# Reading a helical binder interface, one mutation at a time

The target is a DUF1652 domain-containing protein from Pseudomonas.

Target sequence: MLSHLELRHLFESAFLPTECKCTVSSDRTISIQLINPRTRKVEVSRSAVPISGLTSSRAIANLVAELKEELRIWPIAHQDLRHNRR

Starting binder sequence: QDEIEARFRAYEHLLELAEDEFEEMGEDLNEEIRKELKEAKKELKRLIEEYEKRGGGDPSPEFRKEMMKIFEKIANLIIELAYLKEQEKKKR

Folding the sequences together gives this model.
Amino acid sequence: MLSHLELRHLFESAFLPTECKCTVSSDRTISIQLINPRTRKVEVSRSAVPISGLTSSRAIANLVAELKEELRIWPIAHQDLRHNRR
Amino acid sequence: QDEIEARFRAYEHLLELAEDEFEEMGEDLNEEIRKELKEAKKELKRLIEEYEKRGGGDPSPEFRKEMMKIFEKIANLIIELAYLKEQEKKKR
């Protein structure tokens, strides 16, 4: 099972080039903010995620995939405008 | 040692969890998936070695793209593996 520090490093690297601010709280929860590095705007936020639900590789990968899809919805809308102009 | 190395080690540990979970449920029905997990571990080690050969530090934009590709591949592989295990349960 991954340690709290390992989980932090994993999430912080999973969304590059989008910045991830991952905070582990003393109540054994993780808060994840995905920040656009150009605008500094929080694009996706998930708070109070219990670490007890992140003990399997599947749970961790599912959370990463969910957050990536939320990011894709926002950038896809902008990319659609650019794609159509091409 | 530094933050980049710690990120690689976290994904290495994630792969080890996935391998243990696969073998715990497993027969050797899916040699291809096992091979893909081992190839992902080798690619992670190759990238760590390349990073250290450069002397560490801030990775280039191209190296960051390679990091993102392997991390995304690992996550997708674990999701695919979980999906295949669910289908095998339905057969039985």

Everything here, structures and outcomes alike, is computed by a structural model rather than measured: the effects are likely, but nobody has verified them.

## 1. Tyr11Gln + Glu21Asp + Met68Val

Does Tyr11Gln + Glu21Asp + Met68Val reduce the binder's affinity for the target?

Result: Yes, it is predicted to reduce it, so the starting design stays the parent, meaning the best design so far. Tyr11 and Glu21 sit on the binder's first helix, Met68 on its third. In the parent, Tyr11 rests against target Leu10, Glu21 hydrogen-bonds to target Ser57 and touches Ser56, and Met68 covers target Leu16. The model finds no dependable binding pose for the mutant, so there are no new contacts to compare. One plausible factor is the loss of an aromatic, greasy surface at Leu10 when Tyr becomes the polar Gln, but the three mutations can't be separated.

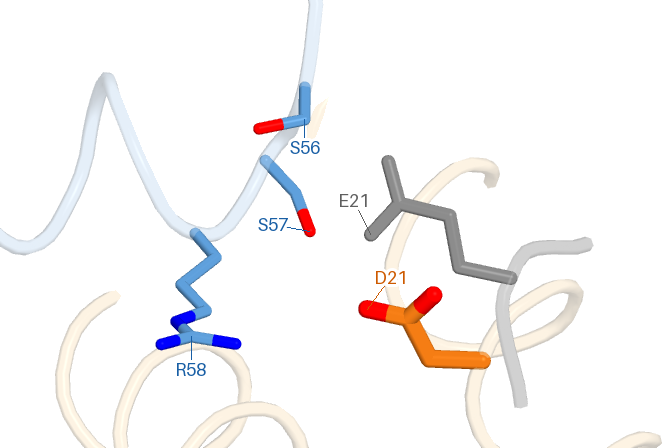
Close-up of Glu21Asp, laid onto the earlier design's pose, with target residues Ser56, Ser57 and Arg58. In every panel, a dashed line is a polar contact in that particular model; the discussion ignores those that don't recur across predictions.

## 2. Arg7Lys + Met68Gln

Briefly: Arg7Lys + Met68Gln and binding?

Result: Predicted to improve it, and both mutations carry forward. Residue 7 is on the first helix, where Arg7 lies against target His9 and Ser13. Lys7 keeps the His9 contact, gives up Ser13 and forms a salt bridge with target Glu12. On the third helix, Gln68 still covers target Leu16, as Met68 did. The new pairing of opposite charges at Glu12 probably helps, though the two mutations were only tested together.

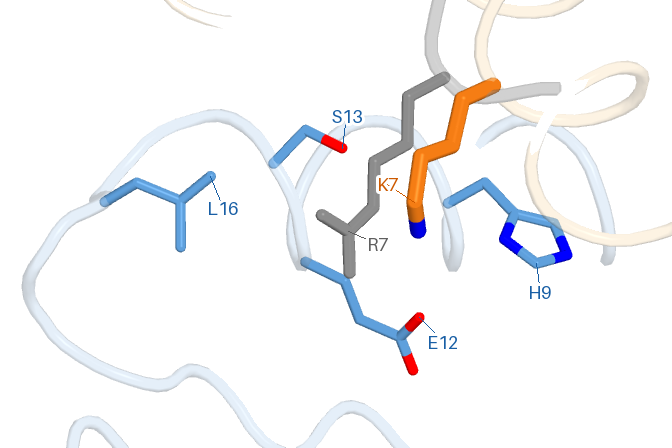
Close-up of Arg7Lys, with target residues His9, Glu12, Ser13 and Leu16.

## 3. Tyr11Trp + Ile79Glu

With respect to the target, does the Tyr11Trp + Ile79Glu mutant bind more tightly than the parent?

Result: Yes, tighter binding is predicted, and the mutant becomes the new parent. Tyr11, on the first helix, touches target Leu10 and Ser13 and hydrogen-bonds to the backbone of Leu10. Trp11 stays on Leu10, reaches target Ala14 and hydrogen-bonds to Ser13 instead. On the third helix, Ile79 touches target Ala61 and Ala65, while Glu79 keeps only Ala65. Lys7 loses its salt bridge with Glu12 but regains contact with Ser13. The larger aromatic surface of Trp is a likely contributor; what Glu79 adds is unclear from its contacts.

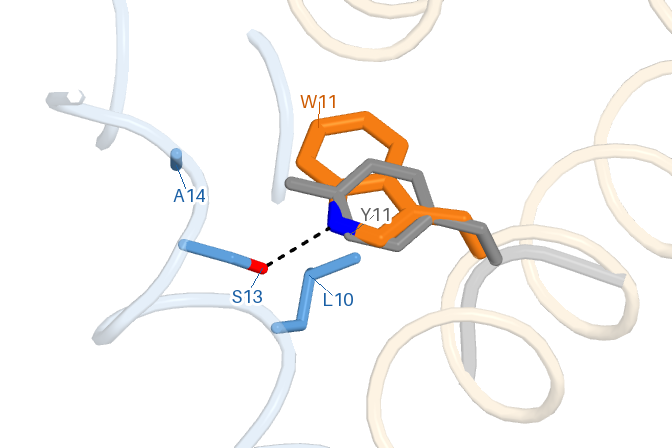
Close-up of Tyr11Trp, with target residues Leu10, Ser13 and Ala14.

## 4. Arg9Ile + Ile78Val

Does Arg9Ile + Ile78Val reduce the binder's affinity for the target?

Result: No, the prediction leaves it about as it is, and the parent stays. Residue 9, on the first helix, only grazes target Glu6, whether it is Arg or Ile. Residue 78, on the third helix, touches target Ser57 and Ala61 as either Ile or Val. Nearby, Leu17 moves from target Met1 and Leu2 to Ser56 and Ser57, and Glu21 loses a hydrogen bond to the backbone of Arg58. Val is only slightly smaller than Ile and just as greasy, which fits the small effect.

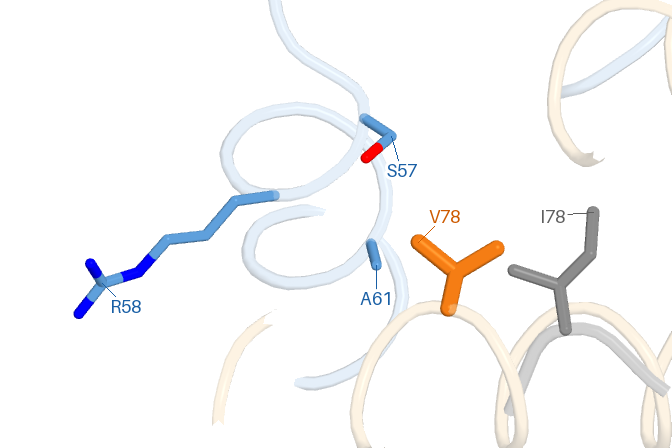
Close-up of Ile78Val, with target residues Ser57, Arg58 and Ala61.

## 5. His13Phe + Leu17Ser

Briefly: His13Phe + Leu17Ser and binding?

Result: Predicted to impair it severely; the parent stays. Both positions are on the first helix. His13 touches target Leu2 and Glu6 and hydrogen-bonds to Glu6, while Leu17 rests on target Met1 and Leu2. The mutant has no reliable pose, so its contacts are unknown. Phe cannot make a side-chain hydrogen bond to Glu6, and Ser offers far less greasy surface than Leu. Either change could matter, and this trial can't divide the blame.

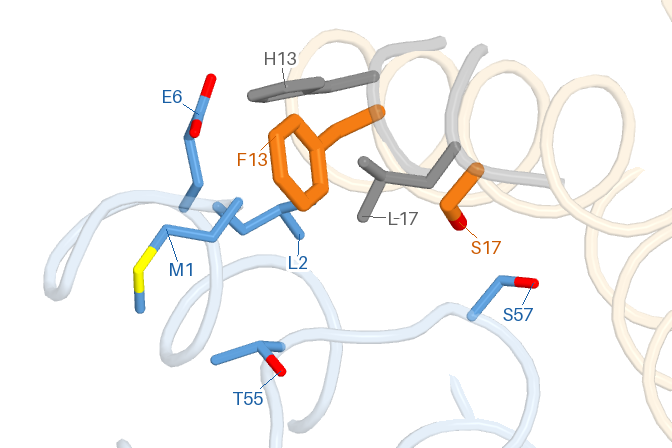
Close-up of His13Phe and Leu17Ser, laid onto the earlier design's pose, with target residues Met1, Leu2, Glu6, Thr55 and Ser57.

## 6. Ala10Arg + Lys90Thr

With respect to the target, does the Ala10Arg + Lys90Thr mutant bind more tightly than the parent?

Result: No; binding is predicted to be far weaker, and the parent stays. Ala10 is on the first helix, against target Glu6 and Leu10. Lys90, near the end of the third helix, has no steady contact with the target. The model again offers no trustworthy pose. Arg is much bulkier than Ala, so crowding at position 10 is a reasonable suspicion, even with a nearby Glu that might have welcomed its charge.

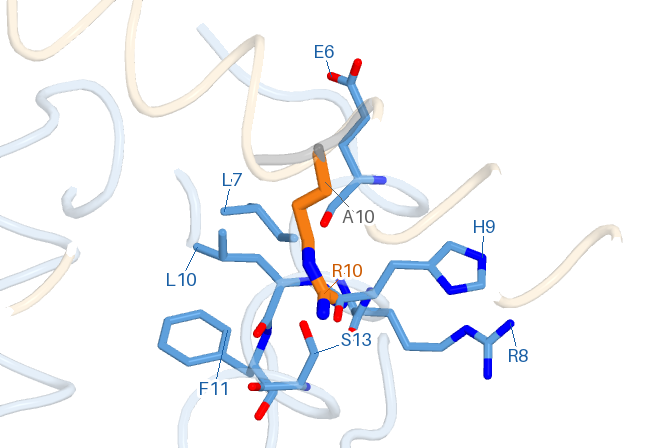
Close-up of Ala10Arg, laid onto the earlier design's pose, with target residues Glu6, Leu7, Arg8, His9, Leu10, Phe11 and Ser13.

## 7. Arg9Tyr + Ala10Val

Does Arg9Tyr + Ala10Val reduce the binder's affinity for the target?

Result: Yes, a large reduction is predicted, and the parent stays. These neighbors on the first helix play different parts: Arg9 just brushes target Glu6, while Ala10 sits against Glu6 and Leu10. No confident placement emerges for the mutant. Val is only modestly larger than Ala, so if position 10 is responsible, the space there must be tight. Tyr9 is also a big change, however, and its share is unknown.

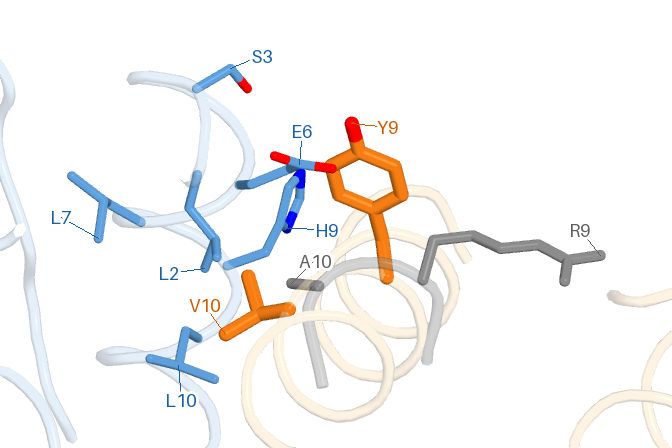
Close-up of Ala10Val and Arg9Tyr, laid onto the earlier design's pose, with target residues Leu2, Ser3, Glu6, Leu7, His9 and Leu10.

## 8. Leu17Ile + Ala82Ser

Briefly: Leu17Ile + Ala82Ser and binding?

Result: Essentially no effect is predicted, and the parent stays. On the first helix, Ile17 keeps Leu17's contacts with target Met1 and Leu2 and adds Ser57. On the third, Ser82 touches target Arg58 just as Ala82 did. Elsewhere, Glu21 loses its hydrogen bond to the backbone of Arg58, and Glu79 leaves Ala65. Leu and Ile are equal in size and similarly greasy, which suits a neutral result.

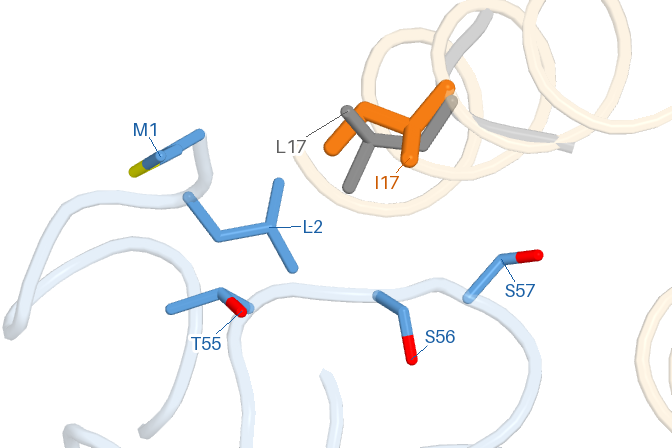
Close-up of Leu17Ile, with target residues Met1, Leu2, Thr55, Ser56 and Ser57.

## 9. Arg9His + Ile78Tyr

With respect to the target, does the Arg9His + Ile78Tyr mutant bind more tightly than the parent?

Result: No; weaker binding is predicted, and the parent stays. His9 grazes target Glu6 much as Arg9 did. On the third helix, Ile78 touches target Ser57 and Ala61, but Tyr78 keeps only Ala61. Ala10 also loses Leu10, and Leu17 loses Met1, while Lys7 regains its salt bridge with Glu12. Tyr is larger and more polar than Ile, and may simply fit this spot less well.

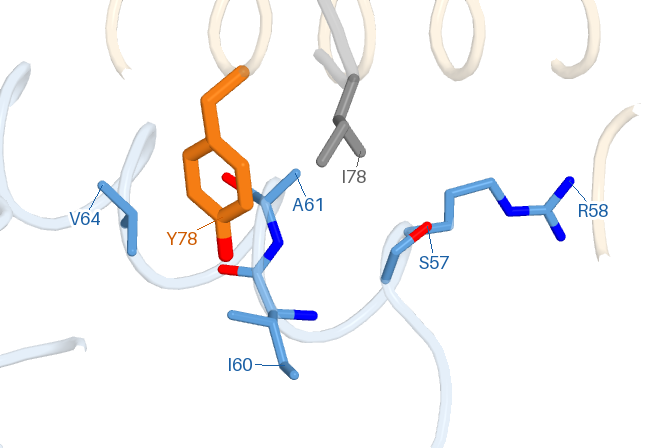
Close-up of Ile78Tyr, with target residues Ser57, Arg58, Ile60, Ala61 and Val64.

## 10. Ala10Ile + Glu79Asp

Does Ala10Ile + Glu79Asp reduce the binder's affinity for the target?

Result: Yes, and by a large predicted margin; the parent stays. Ala10, on the first helix, lies against target Glu6 and Leu10, and Glu79, on the third, touches target Ala65. The mutant yields no pose worth reading. Ile is much bulkier than Ala, so crowding may again be the problem, although Asp79 came along with it.

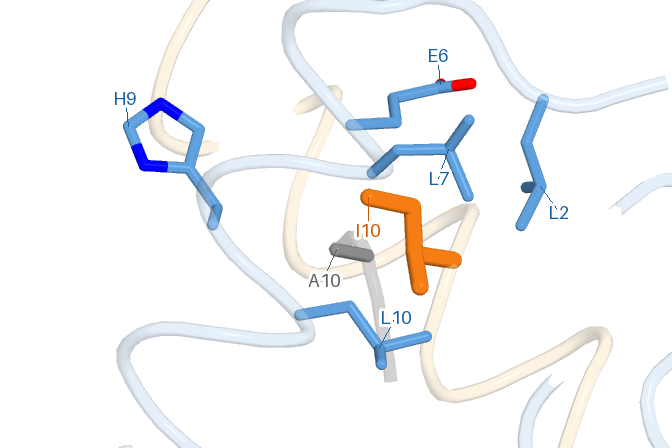
Close-up of Ala10Ile, with target residues Leu2, Glu6, Leu7, His9 and Leu10.

## 11. Glu3His + Lys85Glu

Briefly: Glu3His + Lys85Glu and binding?

Result: Predicted to improve it, and both mutations carry forward. Residue 3, at the start of the first helix, rests on target His9 before and after. Residue 85, late in the third helix, touches target Arg58 either way, but Glu85 also forms a salt bridge with it, and Glu21 now does the same. Swapping a positive charge for a negative one beside Arg58 is a likely reason for the gain, though His3 may contribute.

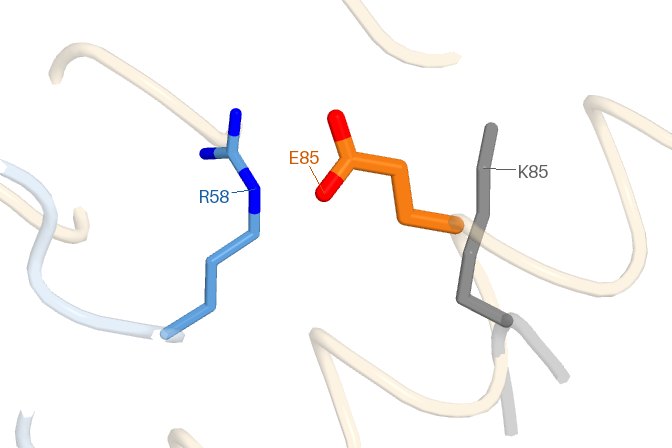
Close-up of Lys85Glu, with target residue Arg58.

## 12. Lys7Arg + His13Leu + Leu14Phe

With respect to the target, does the Lys7Arg + His13Leu + Leu14Phe mutant bind more tightly than the parent?

Result: No; binding is predicted to be far weaker, and the parent stays. All three positions are on the first helix. Arg7 keeps target Ser13 but loses His9. Leu13 still touches target Leu2 and Glu6, without His13's hydrogen bond to Glu6. Phe14 retains all of Leu14's contacts, with target Leu10, Ser57 and Ile60. Leu17 trades Leu2 for Ser56 and Ser57, Glu21 loses its salt bridge with Arg58, and Gln68 leaves Leu16. The lost polar partner for Glu6 may be part of the cause.

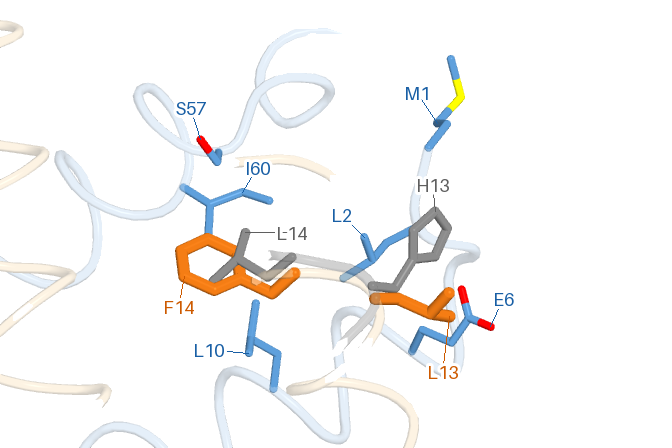
Close-up of Leu14Phe and His13Leu, with target residues Met1, Leu2, Glu6, Leu10, Ser57 and Ile60.

## 13. Glu72Arg + Ala82Leu

Does Glu72Arg + Ala82Leu reduce the binder's affinity for the target?

Result: Yes, a reduction is predicted, and the parent stays. Both residues are on the third helix. Glu72 has only a marginal contact with target Lys68, and Arg72 an equally marginal one with Leu16. Leu82 keeps Ala82's contact with target Arg58 and adds Asn62, while Lys7 regains its salt bridge with Glu12. Nothing in these contacts explains the weaker prediction.

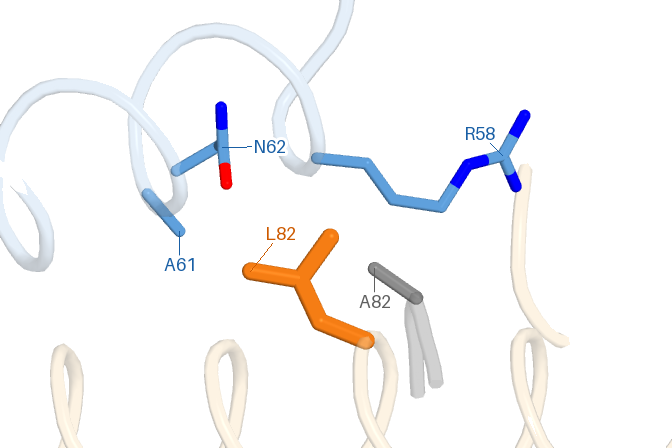
Close-up of Ala82Leu, with target residues Arg58, Ala61 and Asn62.

## 14. His13Leu + Phe71Leu

Briefly: His13Leu + Phe71Leu and binding?

Result: Predicted to impair it badly; the parent stays. On the first helix, Leu13 holds on to target Leu2 and Glu6 but again lacks the hydrogen bond to Glu6. On the third, Phe71 sits firmly on target Ser13, whereas Leu71 hardly reaches it. Leu17 shifts from Leu2 to Ser56 and Ser57. A lost hydrogen bond and a smaller side chain at 71 are both plausible causes, and they can't be told apart here.

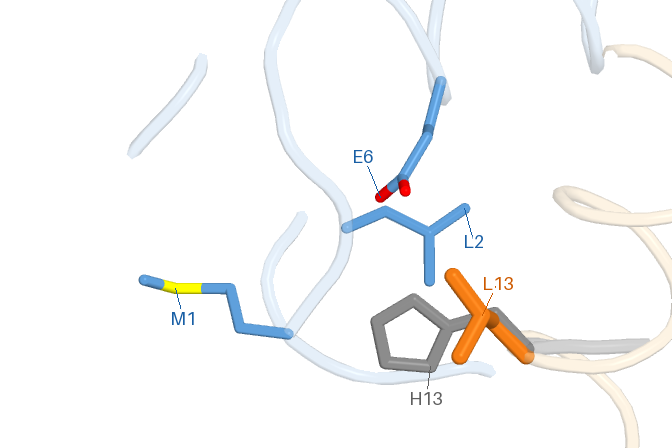
Close-up of His13Leu, with target residues Met1, Leu2 and Glu6.

## 15. His13Arg + Glu21Asp + Ala75Leu

With respect to the target, does the His13Arg + Glu21Asp + Ala75Leu mutant bind more tightly than the parent?

Result: Yes, tighter binding is predicted, and all three mutations carry forward. On the first helix, Arg13 keeps target Leu2 and Glu6, forms a salt bridge with Glu6 and hydrogen-bonds to the backbone of Met1. Asp21 keeps its hydrogen bonds to Ser57 and its contact with Ser56; it loses the salt bridge with Arg58, but its own backbone now hydrogen-bonds to that residue. On the third helix, Ala75 barely meets target Ala61, while Leu75 covers Ala61 and Val64. The positive charge facing Glu6 and the added greasy surface at 75 both likely help, in unknown proportion.

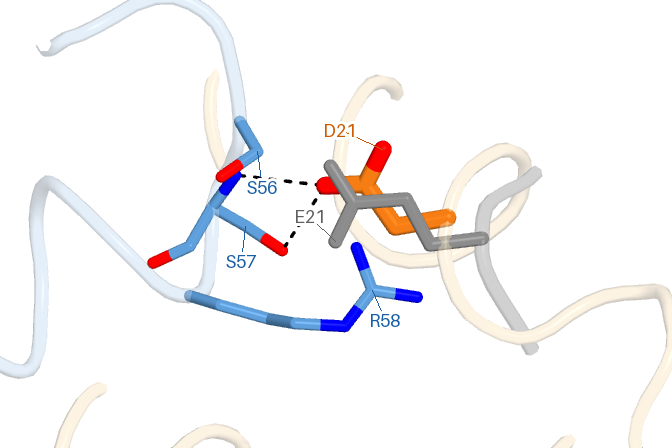
Close-up of Glu21Asp, with target residues Ser56, Ser57 and Arg58.

## 16. Leu17Met + Glu85Lys

Does Leu17Met + Glu85Lys reduce the binder's affinity for the target?

Result: Yes, it is predicted to reduce it, and the parent stays. On the first helix, Met17 keeps Leu17's contacts with target Leu2, Ser56 and Ser57 and adds Met1. On the third, Lys85 still touches target Arg58, but the salt bridge is gone. Asp21 loses Ser56 and its backbone hydrogen bond to Arg58, and Phe22 also leaves Arg58. Two positive charges side by side at 85 and Arg58 are the likelier weakness, since Met17 loses no contacts.

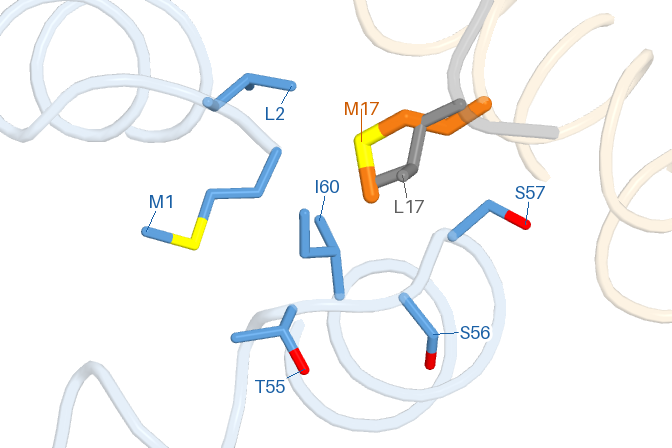
Close-up of Leu17Met, with target residues Met1, Leu2, Thr55, Ser56, Ser57 and Ile60.

## The best design

The mutant from trial 15 finishes as the overall best, predicted to bind far better than the starting design. It carries Glu3His, Arg7Lys, Tyr11Trp, His13Arg, Glu21Asp, Met68Gln, Ala75Leu, Ile79Glu and Lys85Glu.

Final binder sequence: QDHIEAKFRAWERLLELAEDDFEEMGEDLNEEIRKELKEAKKELKRLIEEYEKRGGGDPSPEFRKEMQKIFEKILNLIEELAYLEEQEKKKR

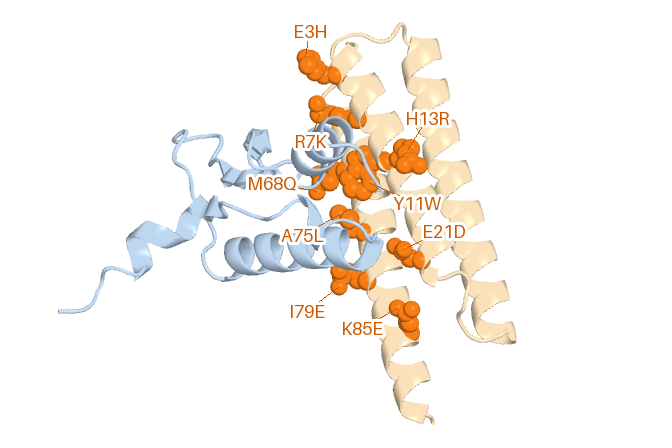
The whole final complex, target in pale blue and binder in pale orange, with the side chains that differ from the start as orange spheres.

## What this target wants from a binder

The predictions favor a first helix that mixes greasy and charged side chains. Position 11 does best with a large aromatic, Trp, over target Leu10 and Ala14. Position 13 wants a polar partner for target Glu6: Arg appears in an improved design, while Phe and Leu appear only in much weaker ones. Position 10 seems to need a small residue, since Arg, Val and Ile all coincide with severe losses, each alongside another mutation. Position 17 accepts Leu or Ile; Ser there is a risk. At position 21, Asp features in both a weaker and a stronger mutant, so its value depends on company or remains unsettled.

On the third helix, position 78 suits a mid-sized greasy residue, Ile or Val, rather than Tyr. Leu at 75 looks useful against target Ala61 and Val64, and Phe at 71 looks worth keeping. Position 85 favors a negative charge facing target Arg58, and Lys there is best avoided. Extra contact alone is no guarantee: Leu82 gains a neighbor and still comes out weaker. Because nearly every lesson comes from combined mutations, testing them singly would be the natural next step.